Researcher: The target is an SRPBCC family protein from Bacteroidota, possibly just one domain. What is the site like?

Target: MIAFEGPEVILGISKEDLKSEVQDLANIGKLLPEGAVKDFSSKGDKCSFKVKGGVSIHLEKDSENLHENVLIRMRTIVPTPVKFSLEVVATETENGCKCNVRSDADLNPFTRMMVEPALKSLFEEMSEGMKKRFPI

Starting minibinder: DNPYSGVRVLREERDGDILILYLQLGDYRYIMRVDKKLRVLLLRDEDTGEVIIRASDEEFDDLSREFLRSKGYEANN

Predicted starting complex, target first:
């Protein structure tokens, strides 16, 4: 089990409003900077996209037993060798919220070597996308 | 520079058109079966028997080719 955390960012949107935004997975796609992923699509509680390096990742919303500060959690459906959860975590601040993307991954060492650079890049780009969309 | 530099090919075997690679990454050993188009048919942990990548994991095809090409292998027709 390997933990990844994206950079913490300060956003100009309240925690509650950000929670409402991320519940629609199409809005998750809008957080990604242009060119960060290919072929993003979403329908209901599922989304998919291709990360740098060419692997297609399919995620499904996982809403059971979320901690108060976890605004949304998703988990991989496929590819089966790449099992991770992805969470958007936020705490309220005076003028908005403090937010980061984090992940727990259950990757064998070989699979980790193949995908870790792309996953780290994805989390960094999501953080940058949130800053651009919700400036202070 | 090379994200796969930590993997050493210990030996290779052939079973007809199937390439069999014995791989080491740190303390981990793997057996990889590869077809002539550089598609991974099976990646298995040699010590535990755990199947890590199957042929049906097509989402991995591009990454697997990138790995194999980094180790000097080329696809055949």
């Amino acid at each position: 089990m390997i933990a990844f955390e994206g950079p913490e960012v300060i956003l100009g949107i309240s925690k509650e409003d950000l929670k409402s935004e991320v519940q629609d997975l199409a809005n998750i796609g809008k957080l990604l900077p242009e060119g960060a992923v290919k072929d993003f699509s979403s329908k209901g509680d599922k989304c998919s996209f291709k990360v740098k390096g060419g692997v297609s990742i399919h995620l499904e919303k996982d809403s059971e037993n979320l901690h108060e500060n976890v605004l949304i959690r998703m988990r991989t459906i496929v590819p089966t060798p790449v099992k991770f959860s992805l969470e958007v975590v936020a705490t309220e601040t005076e003028n908005g919220c403090k937010c980061n993307v984090r992940s727990d991954a259950d990757l064998n060492p070989f699979t980790r070597m193949m995908v870790e650079p792309a996953l780290k890049s994805l989390f960094e780009e999501m953080s940058e996308g949130m800053k651009k969309r919700f400036p202070i | 520079d090379n994200p796969y530099s930590g993997v050493r090919v210990l030996r290779e075997e052939r079973d007809g058109d199937i390439l069999i690679l014995y791989l080491q990454l740190g303390d981990y050993r793997y057996i990889m079966r590869v077809d002539k188009k550089l598609r991974v048919l099976l990646l298995r942990d040699e010590d535990t028997g755990e199947v890590i990548i199957r042929a049906s994991d097509e989402e991995f095809d591009d990454l697997s080719r990138e790995f194999l090409r980094s180790k000097g292998y080329e696809a055949n027709n």

Modeller: It spans a largely hydrophobic helical stretch, P109 to M114, strand residues including K50 and S56, and a loop carrying P79, P81 and V82. All structures and binding effects here are computed, not measured.

Researcher: Take binder mutations I52M and F60E. I52 touches target N108, while F60 lies against target P79, P81, V82, T111, M114 and V115. Before I order this variant, do they hurt binding?

Modeller: Yes, predicted binding suffers badly, and no reliable complex emerges. Burying a charge in that mostly nonpolar patch is probably costly, though I52M may contribute.

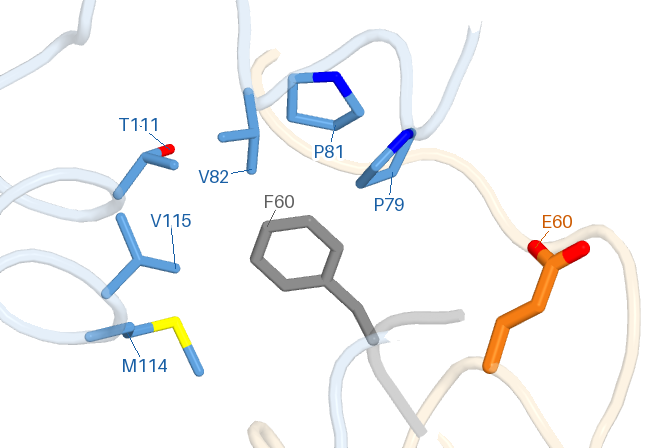
F60E overlaid on the earlier pose near target P81 and M114, with the old side chain gray, the new orange and target residues blue. The close-ups each come from a single predicted structure, whose polar contacts are dashed; a bond that most other predictions lack is treated as absent in the text.

Researcher: Binder Y30 contacts target F110, and E59 meets target S56 and P79. Do Y30I and E59Y bring stronger binding?

Modeller: No, modelled binding weakens sharply, with no dependable pose. Losing a ring beside F110 or adding bulk near S56 could be responsible.

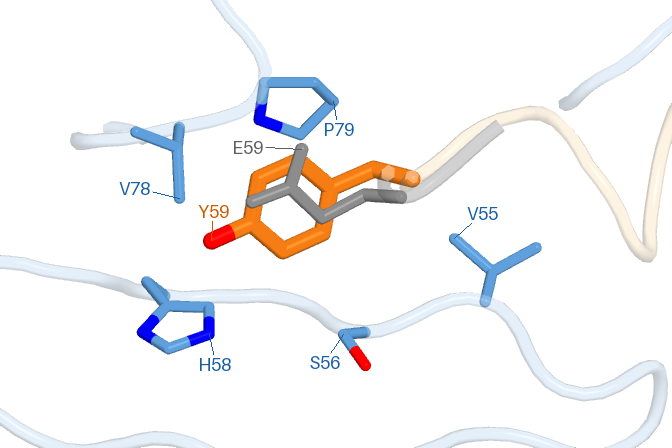
E59Y near target S56, H58 and P79.

Researcher: Binder D62 grazes target G53 and G54. Is the D62E variant worse than the running best?

Modeller: No, it is predicted to be about equivalent, so the start stays. The longer side chain rests against G53, apparently to little benefit.

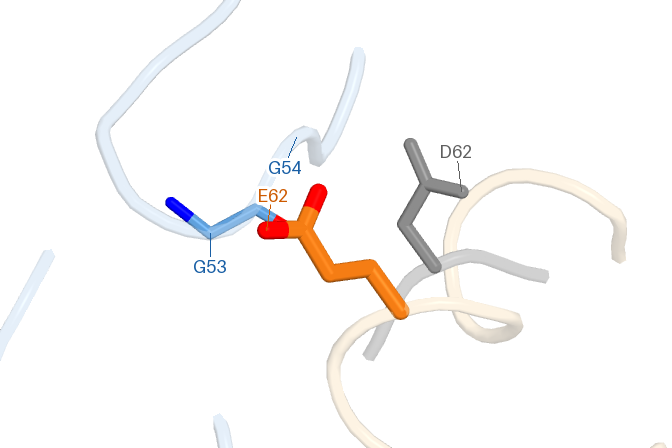
D62E beside target G53 and G54.

Researcher: Binder L43 touches target F110, and F60 covers the patch around target P81. Would L43K with F60Y hurt?

Modeller: Yes, greatly: the prediction finds no convincing binding arrangement. Both add polar groups at hydrophobic contacts, which may be hard to bury.

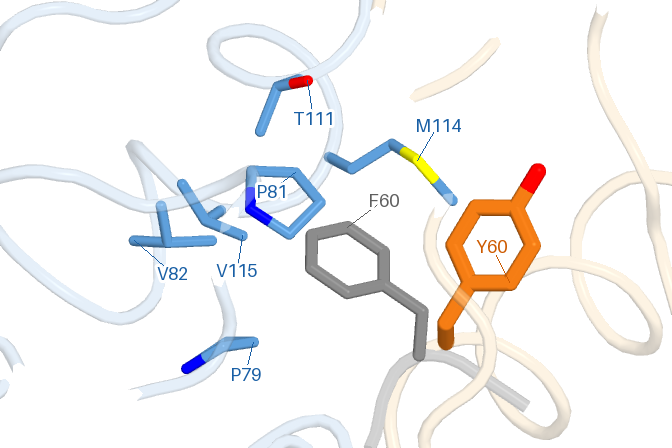
F60Y overlaid on the earlier pose near target P81, V82 and M114.

Researcher: From those same starting contacts at binder F60 and D62, does F60M with D62E strengthen binding?

Modeller: Yes, stronger binding is predicted, and this becomes the running best. M60 keeps target P79, P81 and V82 but leaves the target helix. Binder E62 forms a salt bridge with target K50, and binder E59 gains a backbone hydrogen bond with target S56. Since D62E alone is neutral, flexible methionine probably matters, perhaps by letting the binder settle against the strand.

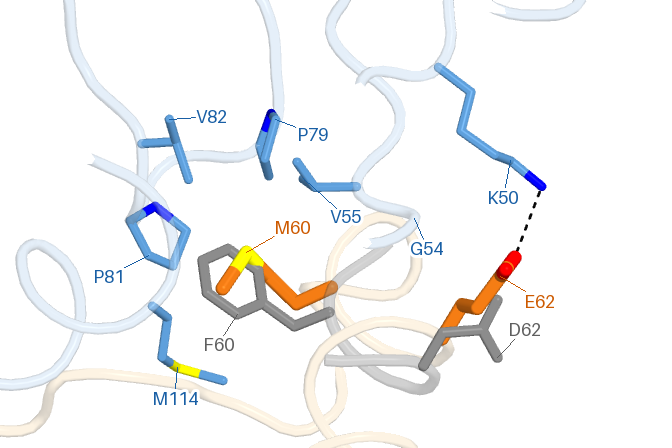
F60M and D62E with target K50, G54, P79 and P81.

Researcher: Binder E50, in a loop, only brushes target N108. Is the E50Y variant worse?

Modeller: Yes, it is predicted to be far worse, with no trustworthy pose. So light a contact doesn't explain that, but this mutation acts alone.

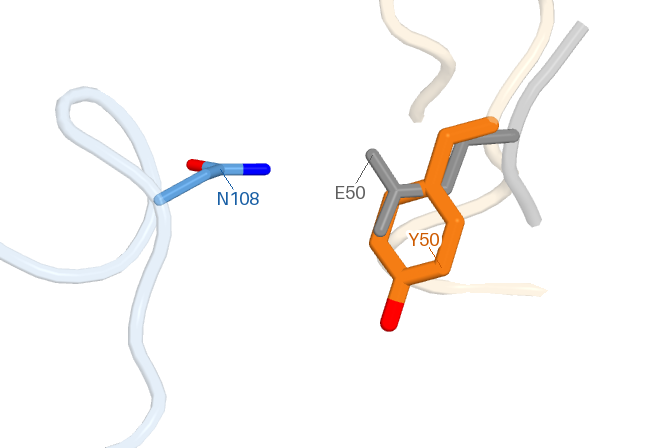
E50Y beside target N108.

Researcher: Next are L43N and E59D. Binder L43 meets target F110, while E59 has its bond to target S56 and touches V78 and P79. Do they hurt?

Modeller: Yes, computed binding suffers. N43 hardly reaches F110, D59 loses the hydrogen bond and V78, and binder I53 leaves target P81. That bond uses the backbone, so its loss suggests a shift in seating, which either mutation could cause.

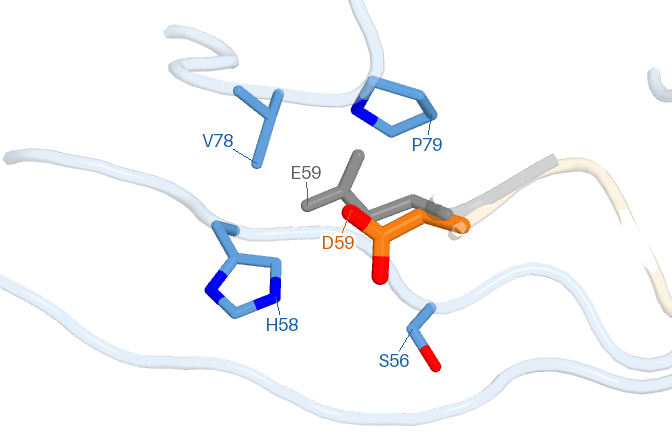
E59D near target S56, V78 and P79.

Researcher: Binder Y30 sits against target F110, and S64 skims target M114. Do Y30F and S64L improve binding?

Modeller: Yes, the prediction improves, and both carry forward. F30 keeps F110, and L64 now rests on M114. Each replaces a hydroxyl-bearing residue with a nonpolar one, plausibly suiting this greasy helix, though I can't divide the credit.

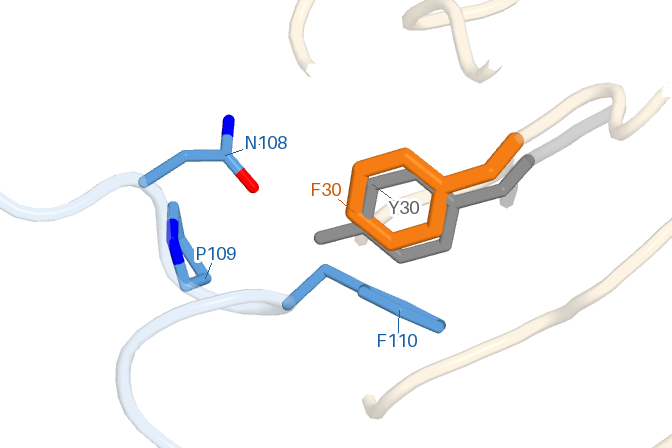
Y30F beside target N108, P109 and F110.

Researcher: Binder D57 touches target P81, and E59 lies along target S56, V78 and P79. Is a D57Y, E59M variant worse?

Modeller: Yes, much worse in the prediction, which cannot place the binder reliably. Two acids become larger, uncharged residues, so crowding or lost charge might be the cause.

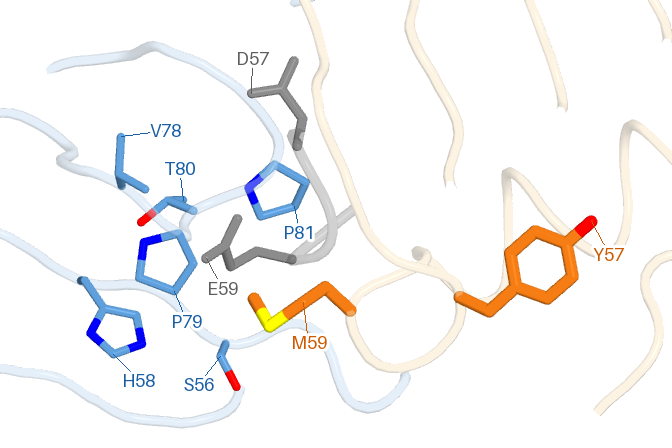
E59M and D57Y near target S56, P79 and P81.

Researcher: Binder L63 presses against target G53, V55 and M114. Does L63A hurt?

Modeller: No, it is actually predicted to help, and becomes the running best. A63 only skims those residues and target G54. Target F110 gains binder I53 while losing binder V7 and L23. A small side chain may let the binder helix sit more comfortably over the target's glycines.

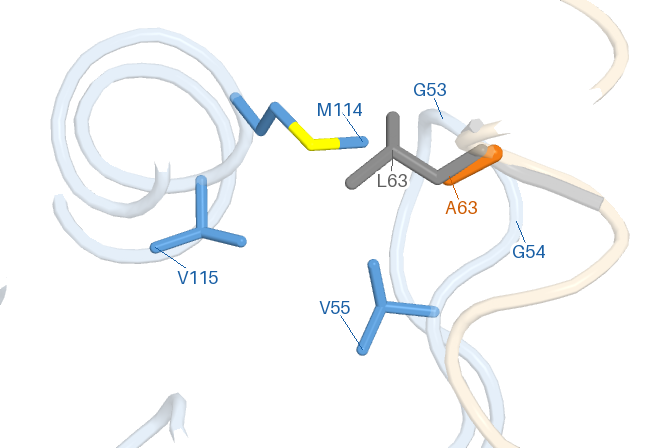
L63A near target G53, G54, V55 and M114.

Researcher: Binder L43 and F67 both contact target F110. Do L43T and F67V give stronger binding?

Modeller: No, modelled binding roughly matches the running best, and neither is kept. T43 has no lasting contact and V67 moves to target M114. Binder L23 and L64 now reach F110, which may compensate.

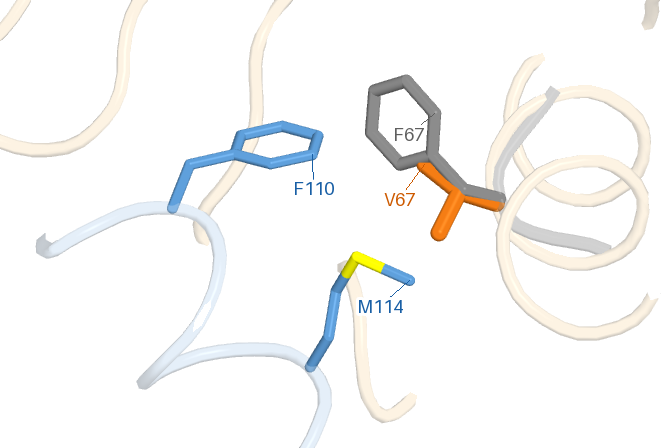
F67V with target F110 and M114.

Researcher: Binder I52 meets target N108, and M60 covers target P79, P81 and V82. Is the I52V, M60F variant worse?

Modeller: Yes, it is predicted to be far worse. Yet V52 retains N108, F60 adds target V55, T111 and M114, and binder E50 hydrogen-bonds to N108. Binder I53 trades target F110 for T111. The rigid ring may disturb the fit, consistent with the earlier F60M result, but I52V could share the blame.

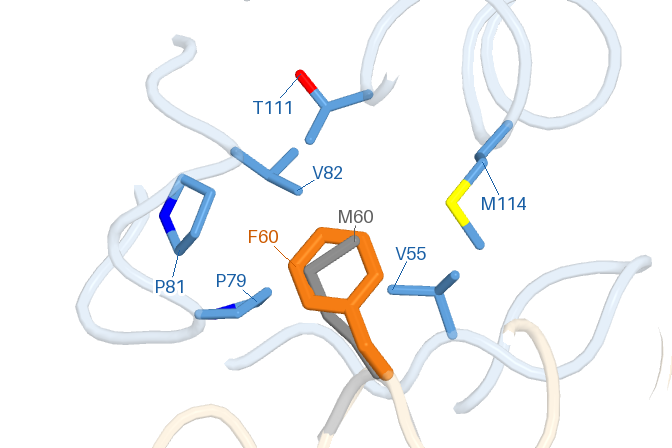
M60F among target V55, P81, T111 and M114.

Researcher: Binder Y28 rests on target P109, and A63 lightly meets the target's G53 to V55 stretch and M114. Would Y28W with A63S hurt?

Modeller: Yes, predicted binding falls steeply, leaving the pose uncertain. Tryptophan may be too large beside the proline, or serine's hydroxyl may lack a partner.

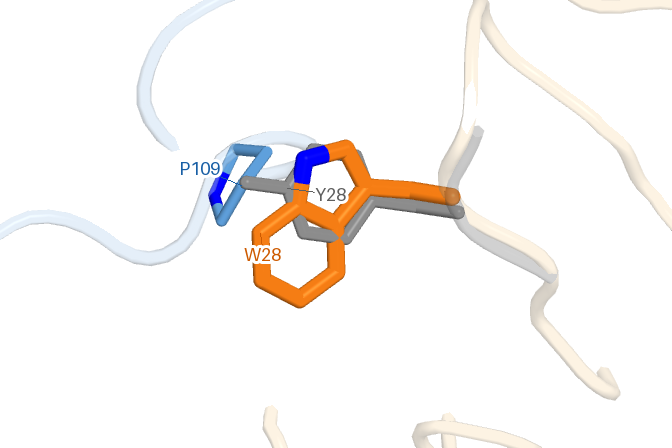
Y28W overlaid on the earlier pose beside target P109.

Researcher: With binder Y28 on target P109 and L43 on target F110, do Y28L and L43T strengthen binding?

Modeller: No, computed binding is far weaker, without a credible complex. L43T is tolerated alongside F67V, so suspicion falls on Y28L, though it isn't isolated. Aromatic rings often stack well on proline, which leucine cannot mimic.

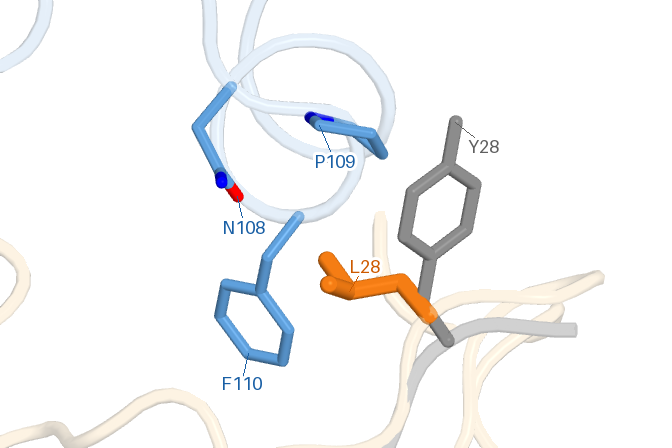
Y28L overlaid on the earlier pose near target N108, P109 and F110.

Researcher: Binder F30 touches target F110, and D57 touches target P81. Is the F30W, D57T variant worse?

Modeller: Yes, by a wide margin in the prediction, and no pose is dependable. Tryptophan might crowd F110, or the binder loop might need its aspartate.

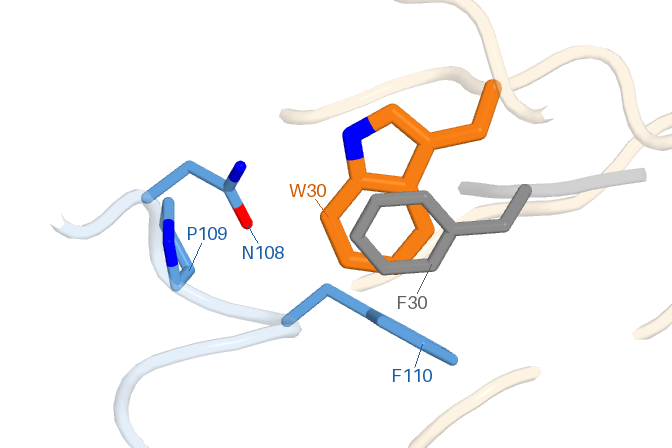
F30W near target N108, P109 and F110.

Researcher: Binder E62 pairs with target K50 and touches G54, while L64 lies on target M114. Do E62K and L64I hurt?

Modeller: Yes, predicted binding suffers. K62 keeps G54 but loses the salt bridge, and I64 keeps M114. Binder I53 leaves target F110, and M60 swaps target P81 for V55. Placing a positive charge near K50 is a likely cost, although beta-branched isoleucine also suits helices less well.

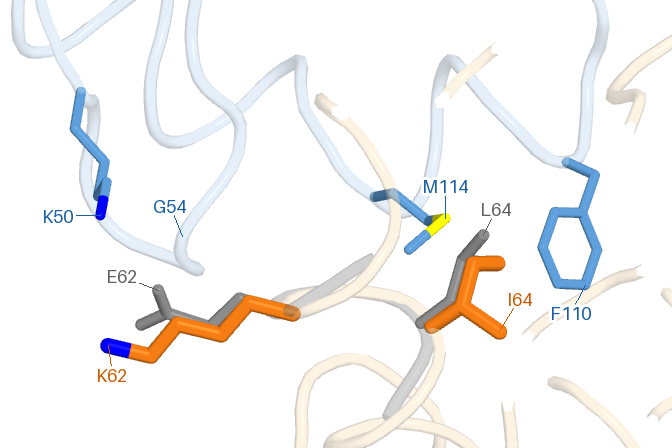
E62K and L64I with target K50, G54, F110 and M114.

Researcher: Which design is best overall?

Modeller: The one carrying Y30F, F60M, D62E, L63A and S64L. It is predicted to bind far better than the start, with a confidently modelled interface.

Final design: DNPYSGVRVLREERDGDILILYLQLGDYRFIMRVDKKLRVLLLRDEDTGEVIIRASDEEMDEALREFLRSKGYEANN

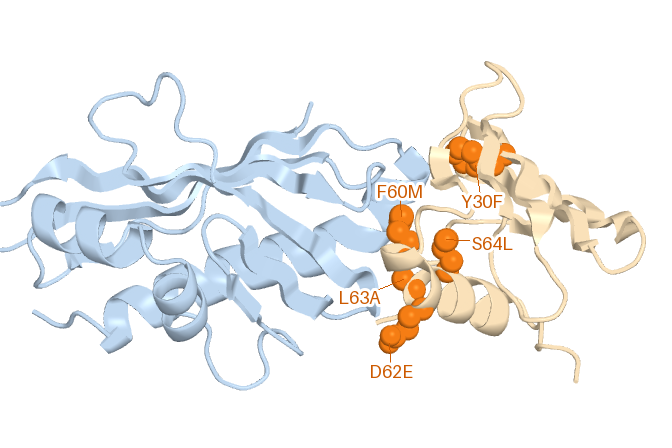
The final complex, target pale blue and binder pale orange, with side chains that differ from the start as orange spheres.

Researcher: So what does this target want from a binder?

Modeller: The predictions favor nonpolar cover for the target helix: binder F30, M32, L43, I53 and F67 around F110, Y28 and L25 on P109, Y4 and V7 on M113, and L64 on M114. Binder positions 43 and 67 show some latitude when changed together.

On the binder helix, they favor flexible methionine at 60 against the target's proline loop, small alanine at 63 by its glycines, glutamate at 62 facing target K50, and E59 with its backbone bonded to target S56.

They disfavor tyrosine at binder position 50. Less certainly, because these mutations come in pairs, they argue against replacing Y28 or D57, and against tryptophan at 30, charge or aromatic rings at 60, and lysine at 62.